Scientist: The target is the T9SS type A sorting domain-containing protein from Calditrichota bacterium.

Target sequence, possibly a single domain: MFATDAESFYILKFDSTATAIEADPQLPEAVVLQRNYPNPFNPSTTIEFSLPKHYDAELNIFDAQGRMVETLLADRLSAGTYQVEWNAARYASGVYFYQLRLRDSGAGAAPKIVETRKLLFLK

Starting binder: DPIVDFSVIAEITLGGRIIYRVRMRYRARRSAYRRQARRLRREARAEFADMAARRGARLRVYAEID

Computed backbone of the complex, before any changes:
Amino acid sequence: MFATDAESFYILKFDSTATAIEADPQLPEAVVLQRNYPNPFNPSTTIEFSLPKHYDAELNIFDAQGRMVETLLADRLSAGTYQVEWNAARYASGVYFYQLRLRDSGAGAAPKIVETRKLLFLK
Amino acid sequence: DPIVDFSVIAEITLGGRIIYRVRMRYRARRSAYRRQARRLRREARAEFADMAARRGARLRVYAEID
């Protein structure tokens, strides 16, 4: 038996601050692919990017001829700031490119975002 | 009860090198920081566990006030 439904719904002490004490995410405002550092590098460099929301992400390395030489990650990523190491010791000195490819995995798939930057490996 | 900015950080280490790091930033009241950081660290550990396992790497998750 419902004893006092109106009183239950209007608990006098309903405190909206109880829902406001959770941590509030401080999300990046946009997709940003940073310049790698160090650049030039030998043999390791850090690639940094930020995501404002969830994406299916790939981070790929290409050589100067546009051939893919390595995939550094291929994962579903949440919002945040990411740092990924590339160790190029097994490759020749030269110009390479790193490419961040993002696909929205939500119900209405968003257009693919693709950003590419150059890096210089000098043994 | 002031507001603090803090981060939860997940690091994946292979062969003593950090190969992958993510920083997730948050804001909370100082009085809630310990509880919120504990919860968020647990969530991040769950989120990145498979990534670390697939790479045979160690996962470390921690929080710090910015």
């Amino acid at each position: 038996m419902f004893a006092t439904d109106a009183e239950s719904f209007y608990i006098l002490k309903f405190d909206s601050t109880a829902t406001a004490i959770e941590a509030d995410p401080q999300l990046p405002e946009a997709v940003v692919l940073q310049r790698n550092y160090p650049n030039p590098f030998n043999p390791s460099t850090t690639i940094e990017f930020s995501l404002p929301k969830h994406y299916d992400a790939e981070l790929n390395i290409f050589d100067a001829q546009g051939r893919m030489v390595e995939t550094l990650l291929a994962d579903r990523l949440s919002a945040g700031t990411y740092q990924v190491e590339w160790n190029a010791a097994r490759y020749a000195s030269g110009v390479y490119f790193y490419q961040l490819r993002l696909r929205d995995s939500g119900a209405g798939a968003a257009p693919k975002i693709v950003e590419t930057r150059k890096l210089l490996f000098l043994k | 009860d002031p507001i603090v900015d803090f981060s939860v950080i997940a690091e994946i280490t292979l062969g003593g090198r950090i190969i992958y790091r993510v920083r997730m930033r948050y804001r909370a009241r100082r009085s809630a920081y310990r509880r919120q950081a504990r919860r968020l660290r647990r969530e991040a550990r769950a989120e990145f566990a498979d990534m670390a396992a697939r790479r045979g790497a160690r996962l470390r998750v921690y929080a710090e006030i910015d």

Colleague: Every structure and outcome here is a computed prediction, and none comes from measurement.

Scientist: The first trial is p.Arg27Ala, in the binder's second strand. Arg27 makes a backbone hydrogen bond with target Asp24 and rests against target Gln26. What happens?

Colleague: The modelled interface deteriorates sharply, and the starting design remains the running best. The variant cannot be placed reliably on the target. Alanine could make the same backbone bond, so the arginine side chain probably matters.

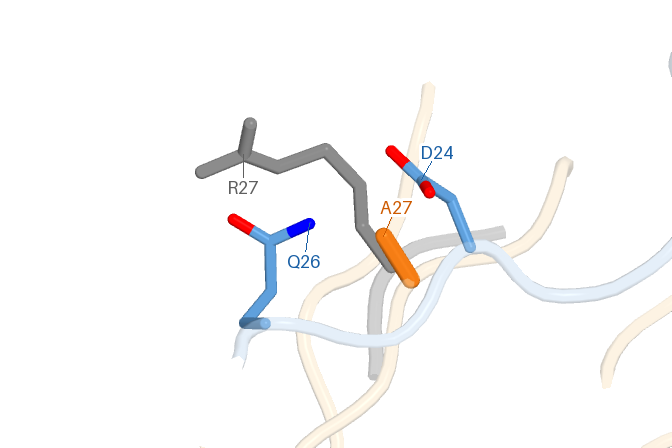
The p.Arg27Ala variant is overlaid on the earlier pose, with the old side chain gray, the new one orange, and target Asp24 and Gln26 blue. Only one of the repeated predictions is pictured each time, with dashes for its possible hydrogen bonds; some don't hold up in repeat predictions, and the text doesn't count them.

Scientist: What about p.Met24Val, on the same strand? The methionine only grazes target Ala79.

Colleague: That is a predicted gain, and it becomes the running best. Valine lightly brushes target Leu27, Ala79 and Gly80. Such faint contacts explain little, but beta-branched residues favor strands, so valine may steady the strand that pairs with the target.

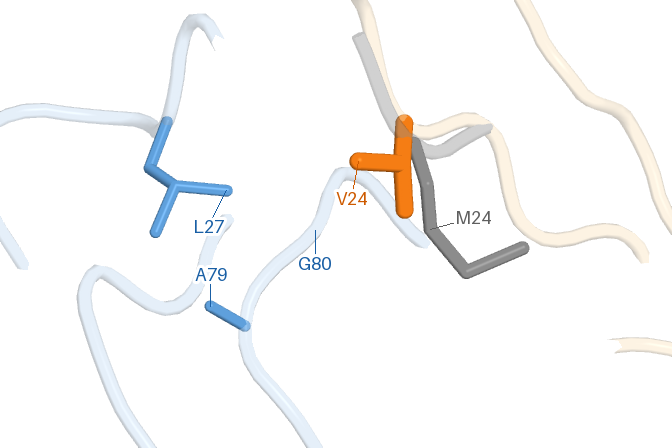
The p.Met24Val substitution is shown beside target Leu27, Ala79 and Gly80.

Scientist: With Val24 carried forward, what does p.Phe6Ile do? Phe6, in the binder's first strand, lies against target Ala23.

Colleague: The modelled interface deteriorates, so Phe6 stays. Isoleucine has no lasting contact with the target, and binder Arg21 stops packing against target Gln83. The shorter side chain probably cannot reach Ala23.

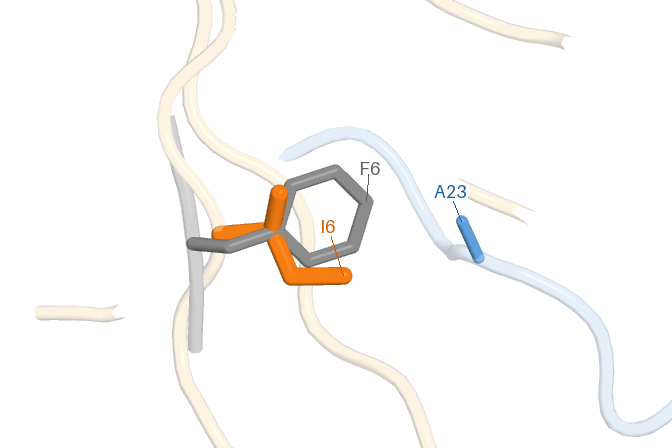
The p.Phe6Ile substitution is shown with target Ala23.

Scientist: Back at binder Arg27, with its backbone bond to target Asp24 and its contact with target Gln26, how does p.Arg27Met fare?

Colleague: It brings a large predicted loss and is dropped. No dependable bound arrangement emerges. A long, flexible side chain is apparently not enough, which suggests a role for arginine's charged tip, though the contacts do not show what that role is.

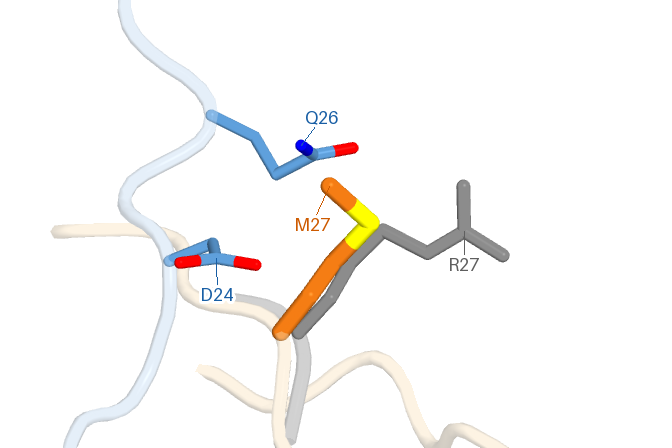
The p.Arg27Met variant is overlaid on the earlier pose beside target Asp24 and Gln26.

Scientist: And p.Arg25Lys? This second-strand arginine pairs its backbone with that of target Gln26.

Colleague: The prediction is about level, and Arg25 stays. Lysine keeps the backbone bond, which may be the main job of this position. Elsewhere, binder Arg55 gains a hydrogen bond to the backbone of target Leu72, while binder Arg21 loses its packing against target Gln83.

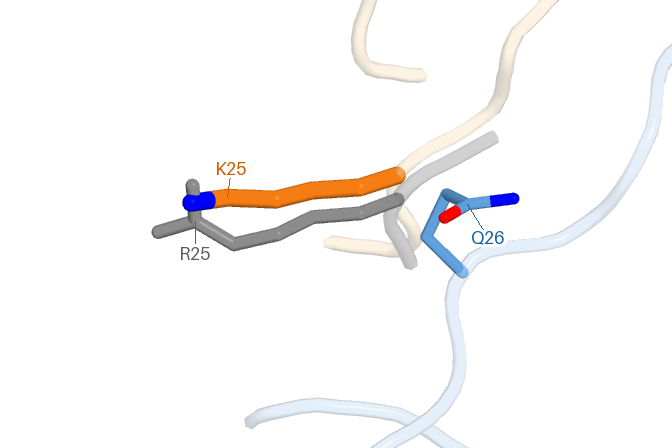
The p.Arg25Lys substitution is shown with target Gln26.

Scientist: In the binder's first helix, Gln36 hydrogen-bonds to the backbone of target Ile21 and Ala23 and nestles against target Glu22 and Ala23. What comes of p.Gln36Tyr?

Colleague: A large predicted loss, so glutamine is retained. Tyrosine still lies against Glu22 and Ala23, but the hydrogen bonds disappear. An amide can donate and accept through separate atoms, which probably suits this loop's exposed backbone better than a bulky ring does.

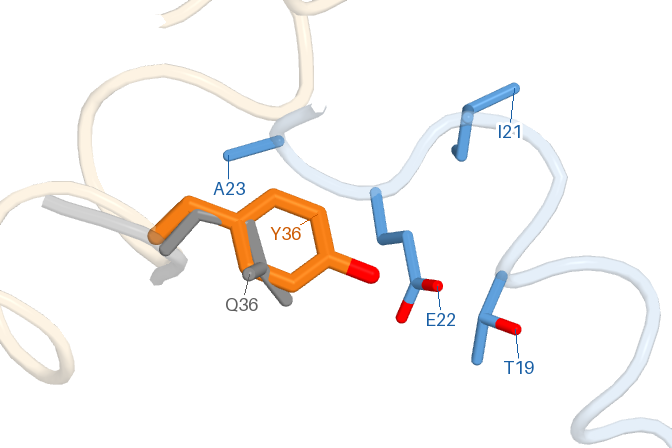
The p.Gln36Tyr substitution is shown among target Thr19, Ile21, Glu22 and Ala23.

Scientist: How about p.Ala57Gly, in a binder loop where alanine has no persistent contact with the target?

Colleague: The modelled interface is much the same, and Ala57 remains. Glycine makes no persistent contact either. Binder Arg55 trades its salt bridge with target Asp75 for a hydrogen bond to the backbone of target Leu72, changes that may offset each other.

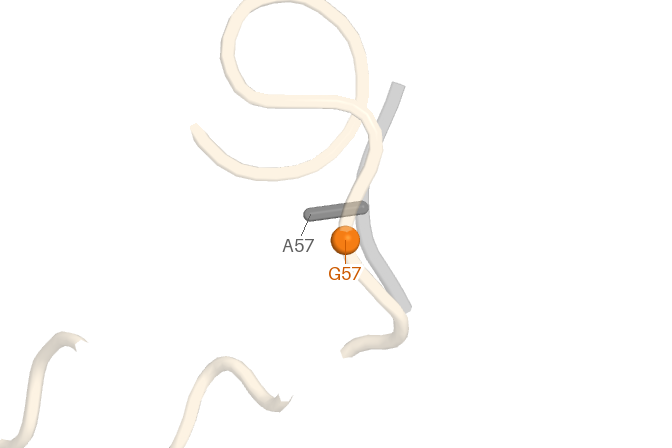
The p.Ala57Gly substitution is shown with no target residue near enough to draw.

Scientist: Binder Arg21, in the second strand, pairs backbones with target Gln83 and also packs against it. What does p.Arg21Ile give?

Colleague: The modelled interface deteriorates greatly, and the substitution is discarded. Isoleucine holds the backbone bond but loses the packing. Although it favors strands, it may lack the reach and polar end that suit a neighboring glutamine.

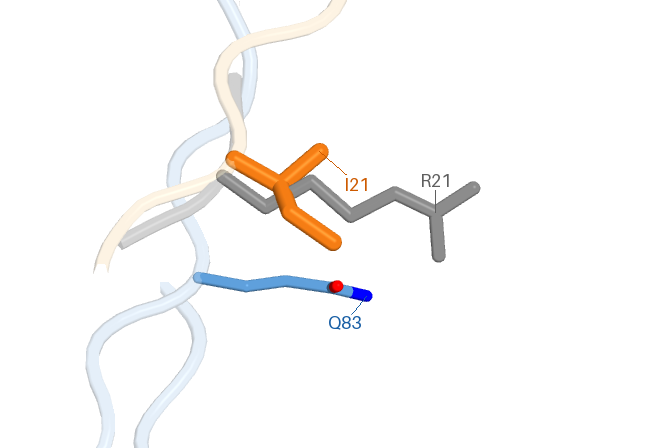
The p.Arg21Ile substitution is shown with target Gln83.

Scientist: What about p.Arg25Pro, where the binder's arginine has that backbone bond to target Gln26?

Colleague: There is essentially no predicted change, so the running best stands. Proline keeps the bond and packs against Gln26, while binder Ala32 gains contact with target Ile21. Proline has no backbone NH and often disrupts strands, so this position presumably bonds through its carbonyl oxygen.

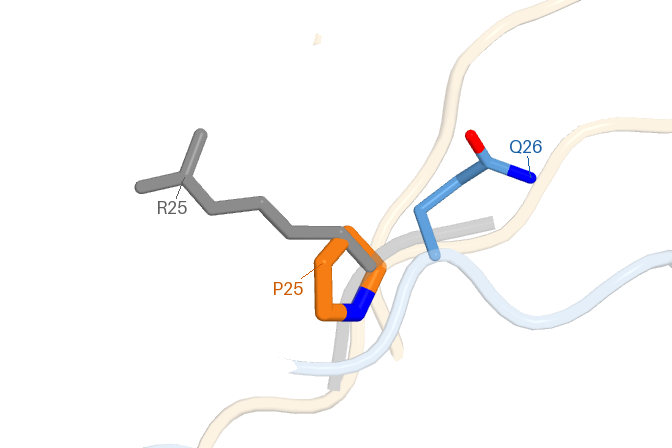
The p.Arg25Pro substitution is shown beside target Gln26.

Scientist: Next is p.Gln36Asn. The binder's glutamine bonds to the backbone of target Ile21 and Ala23 and touches target Glu22 and Ala23. How does asparagine compare?

Colleague: The modelled interface holds steady, and Gln36 is kept. Asparagine reproduces both the hydrogen bonds and the packing. Set beside tyrosine, this suggests that the amide matters more than the exact length of the side chain.

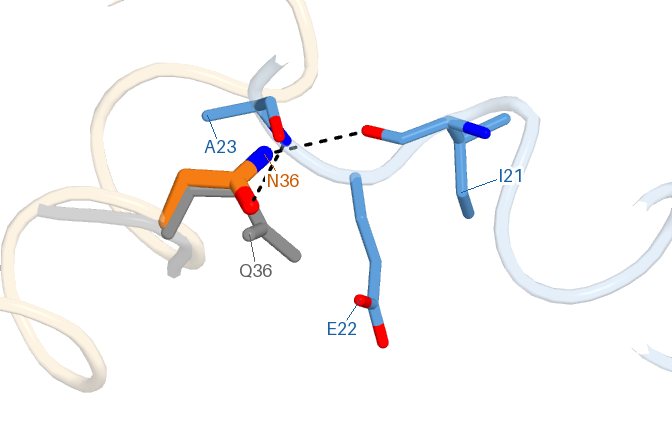
The p.Gln36Asn substitution is shown with target Ile21, Glu22 and Ala23.

Scientist: Binder Tyr26, in the second strand, sits against target Ala23, Asp24 and Pro25. What follows from p.Tyr26Phe?

Colleague: A large predicted loss, so tyrosine stays. Phenylalanine touches Asp24 and Pro25 but not Ala23, and the binder shifts. Binder Gln36 loses its hydrogen bond to target Ala23, binder Glu47 loses its bond to target Ser78, and binder Arg21 no longer packs against target Gln83. The hydroxyl may help seat the ring, although no hydrogen-bond partner on the target is evident for it.

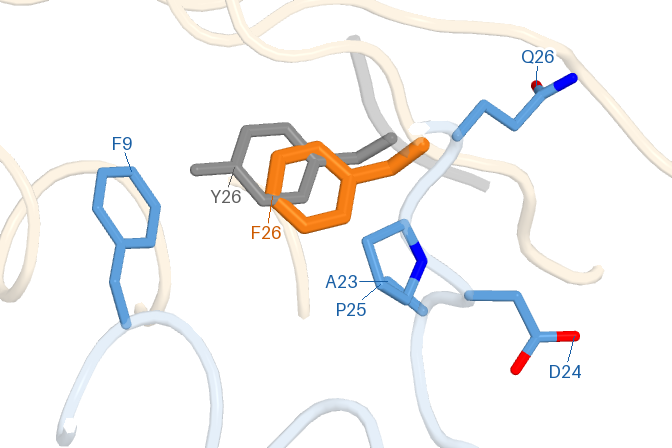
The p.Tyr26Phe substitution is shown among target Phe9, Ala23, Asp24, Pro25 and Gln26.

Scientist: And p.Arg55Trp? That arginine, in the binder's first helix, forms a salt bridge with target Asp75.

Colleague: The modelled interface deteriorates severely, and Arg55 remains. The variant has no trustworthy placement on the target. Losing the salt bridge may not be the whole cause, since p.Ala57Gly loses it without harm. Tryptophan's rigid bulk probably also fits poorly where a flexible, charged side chain can find other partners.

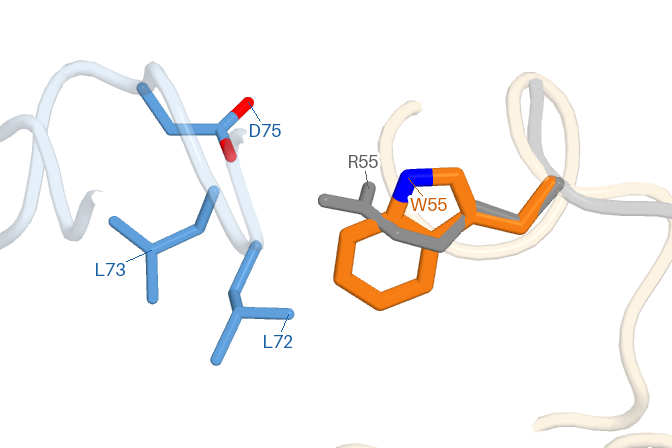
The p.Arg55Trp variant is overlaid on the earlier pose beside target Leu72, Leu73 and Asp75.

Scientist: What does p.Arg21His do, given the binder arginine's backbone bond and packing with target Gln83?

Colleague: The predicted loss is large, and histidine is not kept. It preserves both interactions with Gln83. Farther away, binder Ala32 gains contact with target Glu22, and binder Phe6 leaves target Ala23. The local contacts do not explain the loss, though with isoleucine also faring badly, arginine's length or charge may matter.

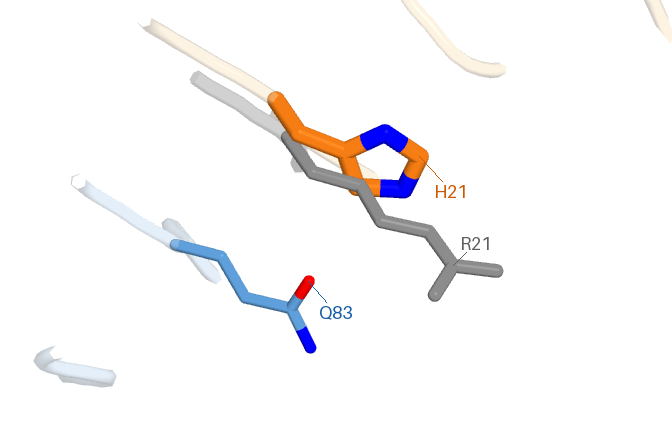
The p.Arg21His substitution is shown beside target Gln83.

Scientist: How does p.Phe6Tyr fare, where the binder's ring rests on target Ala23?

Colleague: The modelled interface deteriorates steeply, leaving Phe6 in place. Tyrosine only skims Ala23, and binder Ala28 loses its own contact with that residue. The added hydroxyl may be hard to accommodate, disturbing the packing around this small nonpolar side chain.

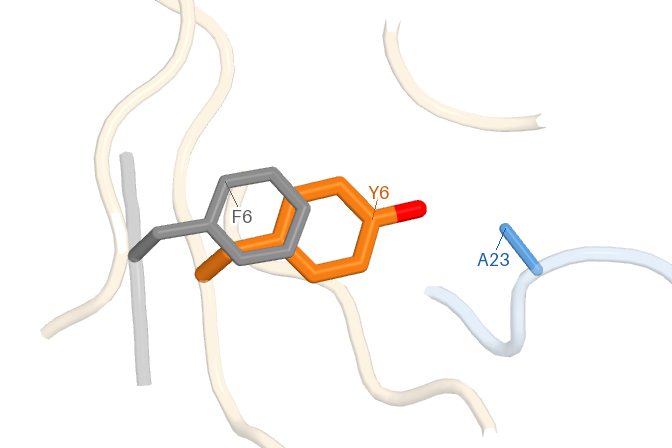
The p.Phe6Tyr substitution is shown with target Ala23.

Scientist: Consider p.Tyr26Ile, replacing the binder ring that covers target Ala23, Asp24 and Pro25. What is the result?

Colleague: A large predicted loss, and the running best is unchanged. The binder's position becomes uncertain. A compact, branched side chain probably cannot supply the broad surface that tyrosine offers this loop.

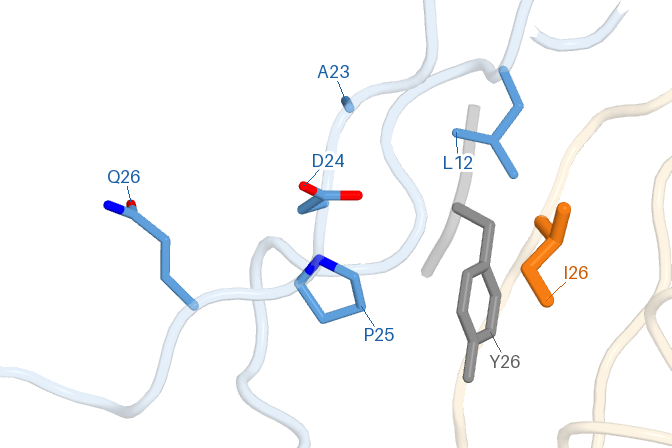
The p.Tyr26Ile substitution is shown among target Leu12, Ala23, Asp24, Pro25 and Gln26.

Scientist: And p.Tyr26Gln, at the same binder position against target Ala23, Asp24 and Pro25?

Colleague: The modelled interface again deteriorates greatly, so glutamine is dropped. No convincing complex is predicted. A polar end without the ring seems insufficient, perhaps because aromatic faces pack well against proline.

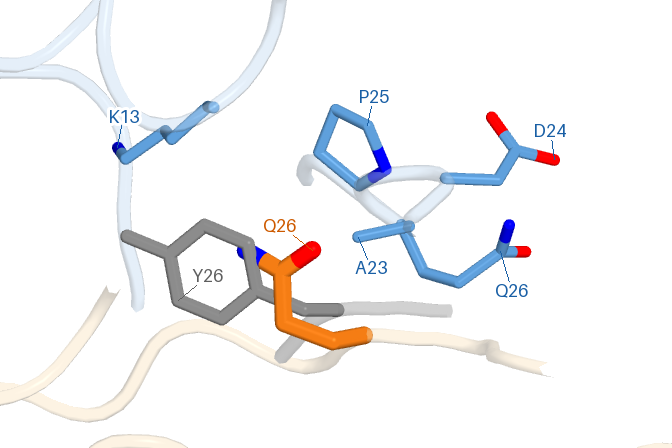
The p.Tyr26Gln substitution is shown among target Lys13, Ala23, Asp24, Pro25 and Gln26.

Scientist: What about p.Tyr26Trp, which puts a larger ring where the binder's tyrosine meets those same loop residues?

Colleague: It gives a large predicted loss, and Tyr26 stays. Tryptophan finds no stable target contact, and the binder moves. Binder Phe6 loses its packing with target Ala23, while binder Gln36 and Glu47 lose their hydrogen bonds to target Ala23 and Ser78, respectively. The site appears to need tyrosine's particular shape and hydroxyl together.

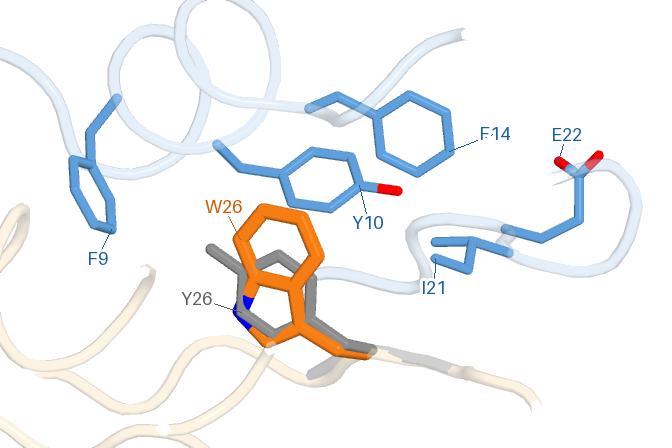
For p.Tyr26Trp, the old binder is overlaid on the new pose near target Phe9, Tyr10, Phe14, Ile21 and Glu22.

Scientist: Binder Tyr20, in the second strand, lies against target Leu73 and Val84. What does p.Tyr20Phe do?

Colleague: The modelled interface improves, making this the running best. Phenylalanine packs against target Leu73 and Tyr82, and binder Arg55 gains a hydrogen bond to the backbone of target Leu72. This patch is largely nonpolar, so removing the hydroxyl probably lets the ring settle without burying a polar group.

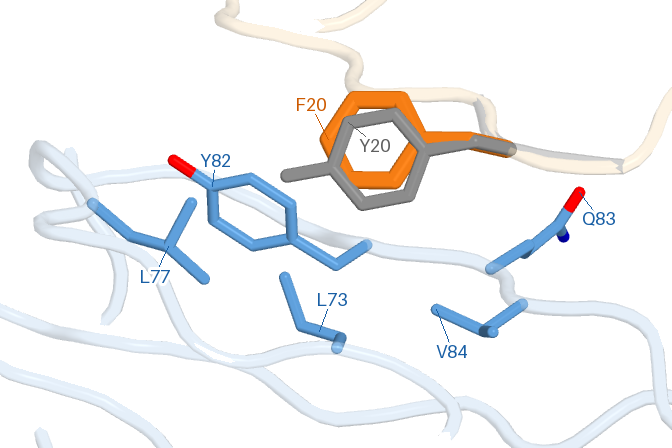
The p.Tyr20Phe substitution is shown among target Leu73, Leu77, Tyr82, Gln83 and Val84.

Scientist: Which design is best overall?

Colleague: The one carrying p.Met24Val and p.Tyr20Phe. It shows a large predicted gain over the start, and its interface is modelled with confidence.

Final binder: DPIVDFSVIAEITLGGRIIFRVRVRYRARRSAYRRQARRLRREARAEFADMAARRGARLRVYAEID

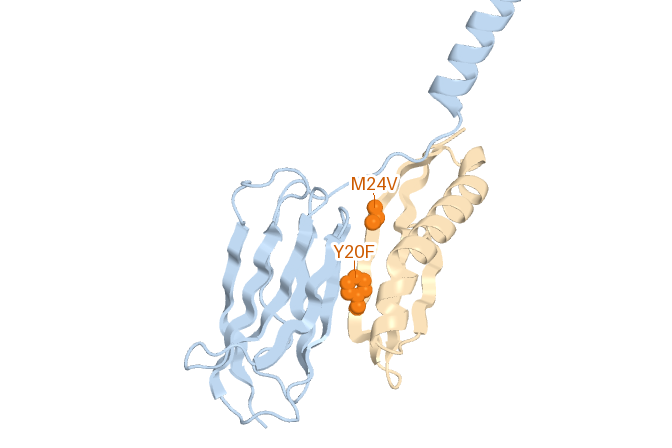
The final complex shows the target in pale blue and the binder in pale orange, with the side chains from p.Tyr20Phe and p.Met24Val as orange spheres.

Scientist: So what does this target want from a binder?

Colleague: The predictions favor a strand whose backbone pairs with two stretches of the target. Binder Ile19, Arg21 and Arg23 meet target Glu85, Gln83 and Thr81, while binder Arg25 and Arg27 meet target Gln26 and Asp24. Between them, valine is preferred to methionine at binder position 24. Backbone pairing does not make a side chain dispensable: binder position 25 accepts lysine or proline, but arginine is strongly favored over isoleucine or histidine at 21, and over alanine or methionine at 27.

Around the target loop from Ile21 to Pro25, the predictions favor binder Phe6, Tyr26 and an amide at position 36, either glutamine or asparagine. They argue against isoleucine or tyrosine at 6, tyrosine at 36, and every replacement tried at 26. Against target Leu73 and Tyr82, they favor the nonpolar ring of binder Phe20. The same tyrosine-to-phenylalanine substitution thus helps at one site and harms at another, so each hydroxyl must be judged by its surroundings.

Near target Asp75, the favored design keeps the positive charges of binder Arg54 and Arg55, and avoids tryptophan at 55. It also keeps binder Arg17 against target Ser44 and Glu85, binder Val22 against target Tyr82, binder Glu47 against target Ser78, and binder Met51 against target Leu73 and Asp75, though no trial tests those positions or Arg54 directly.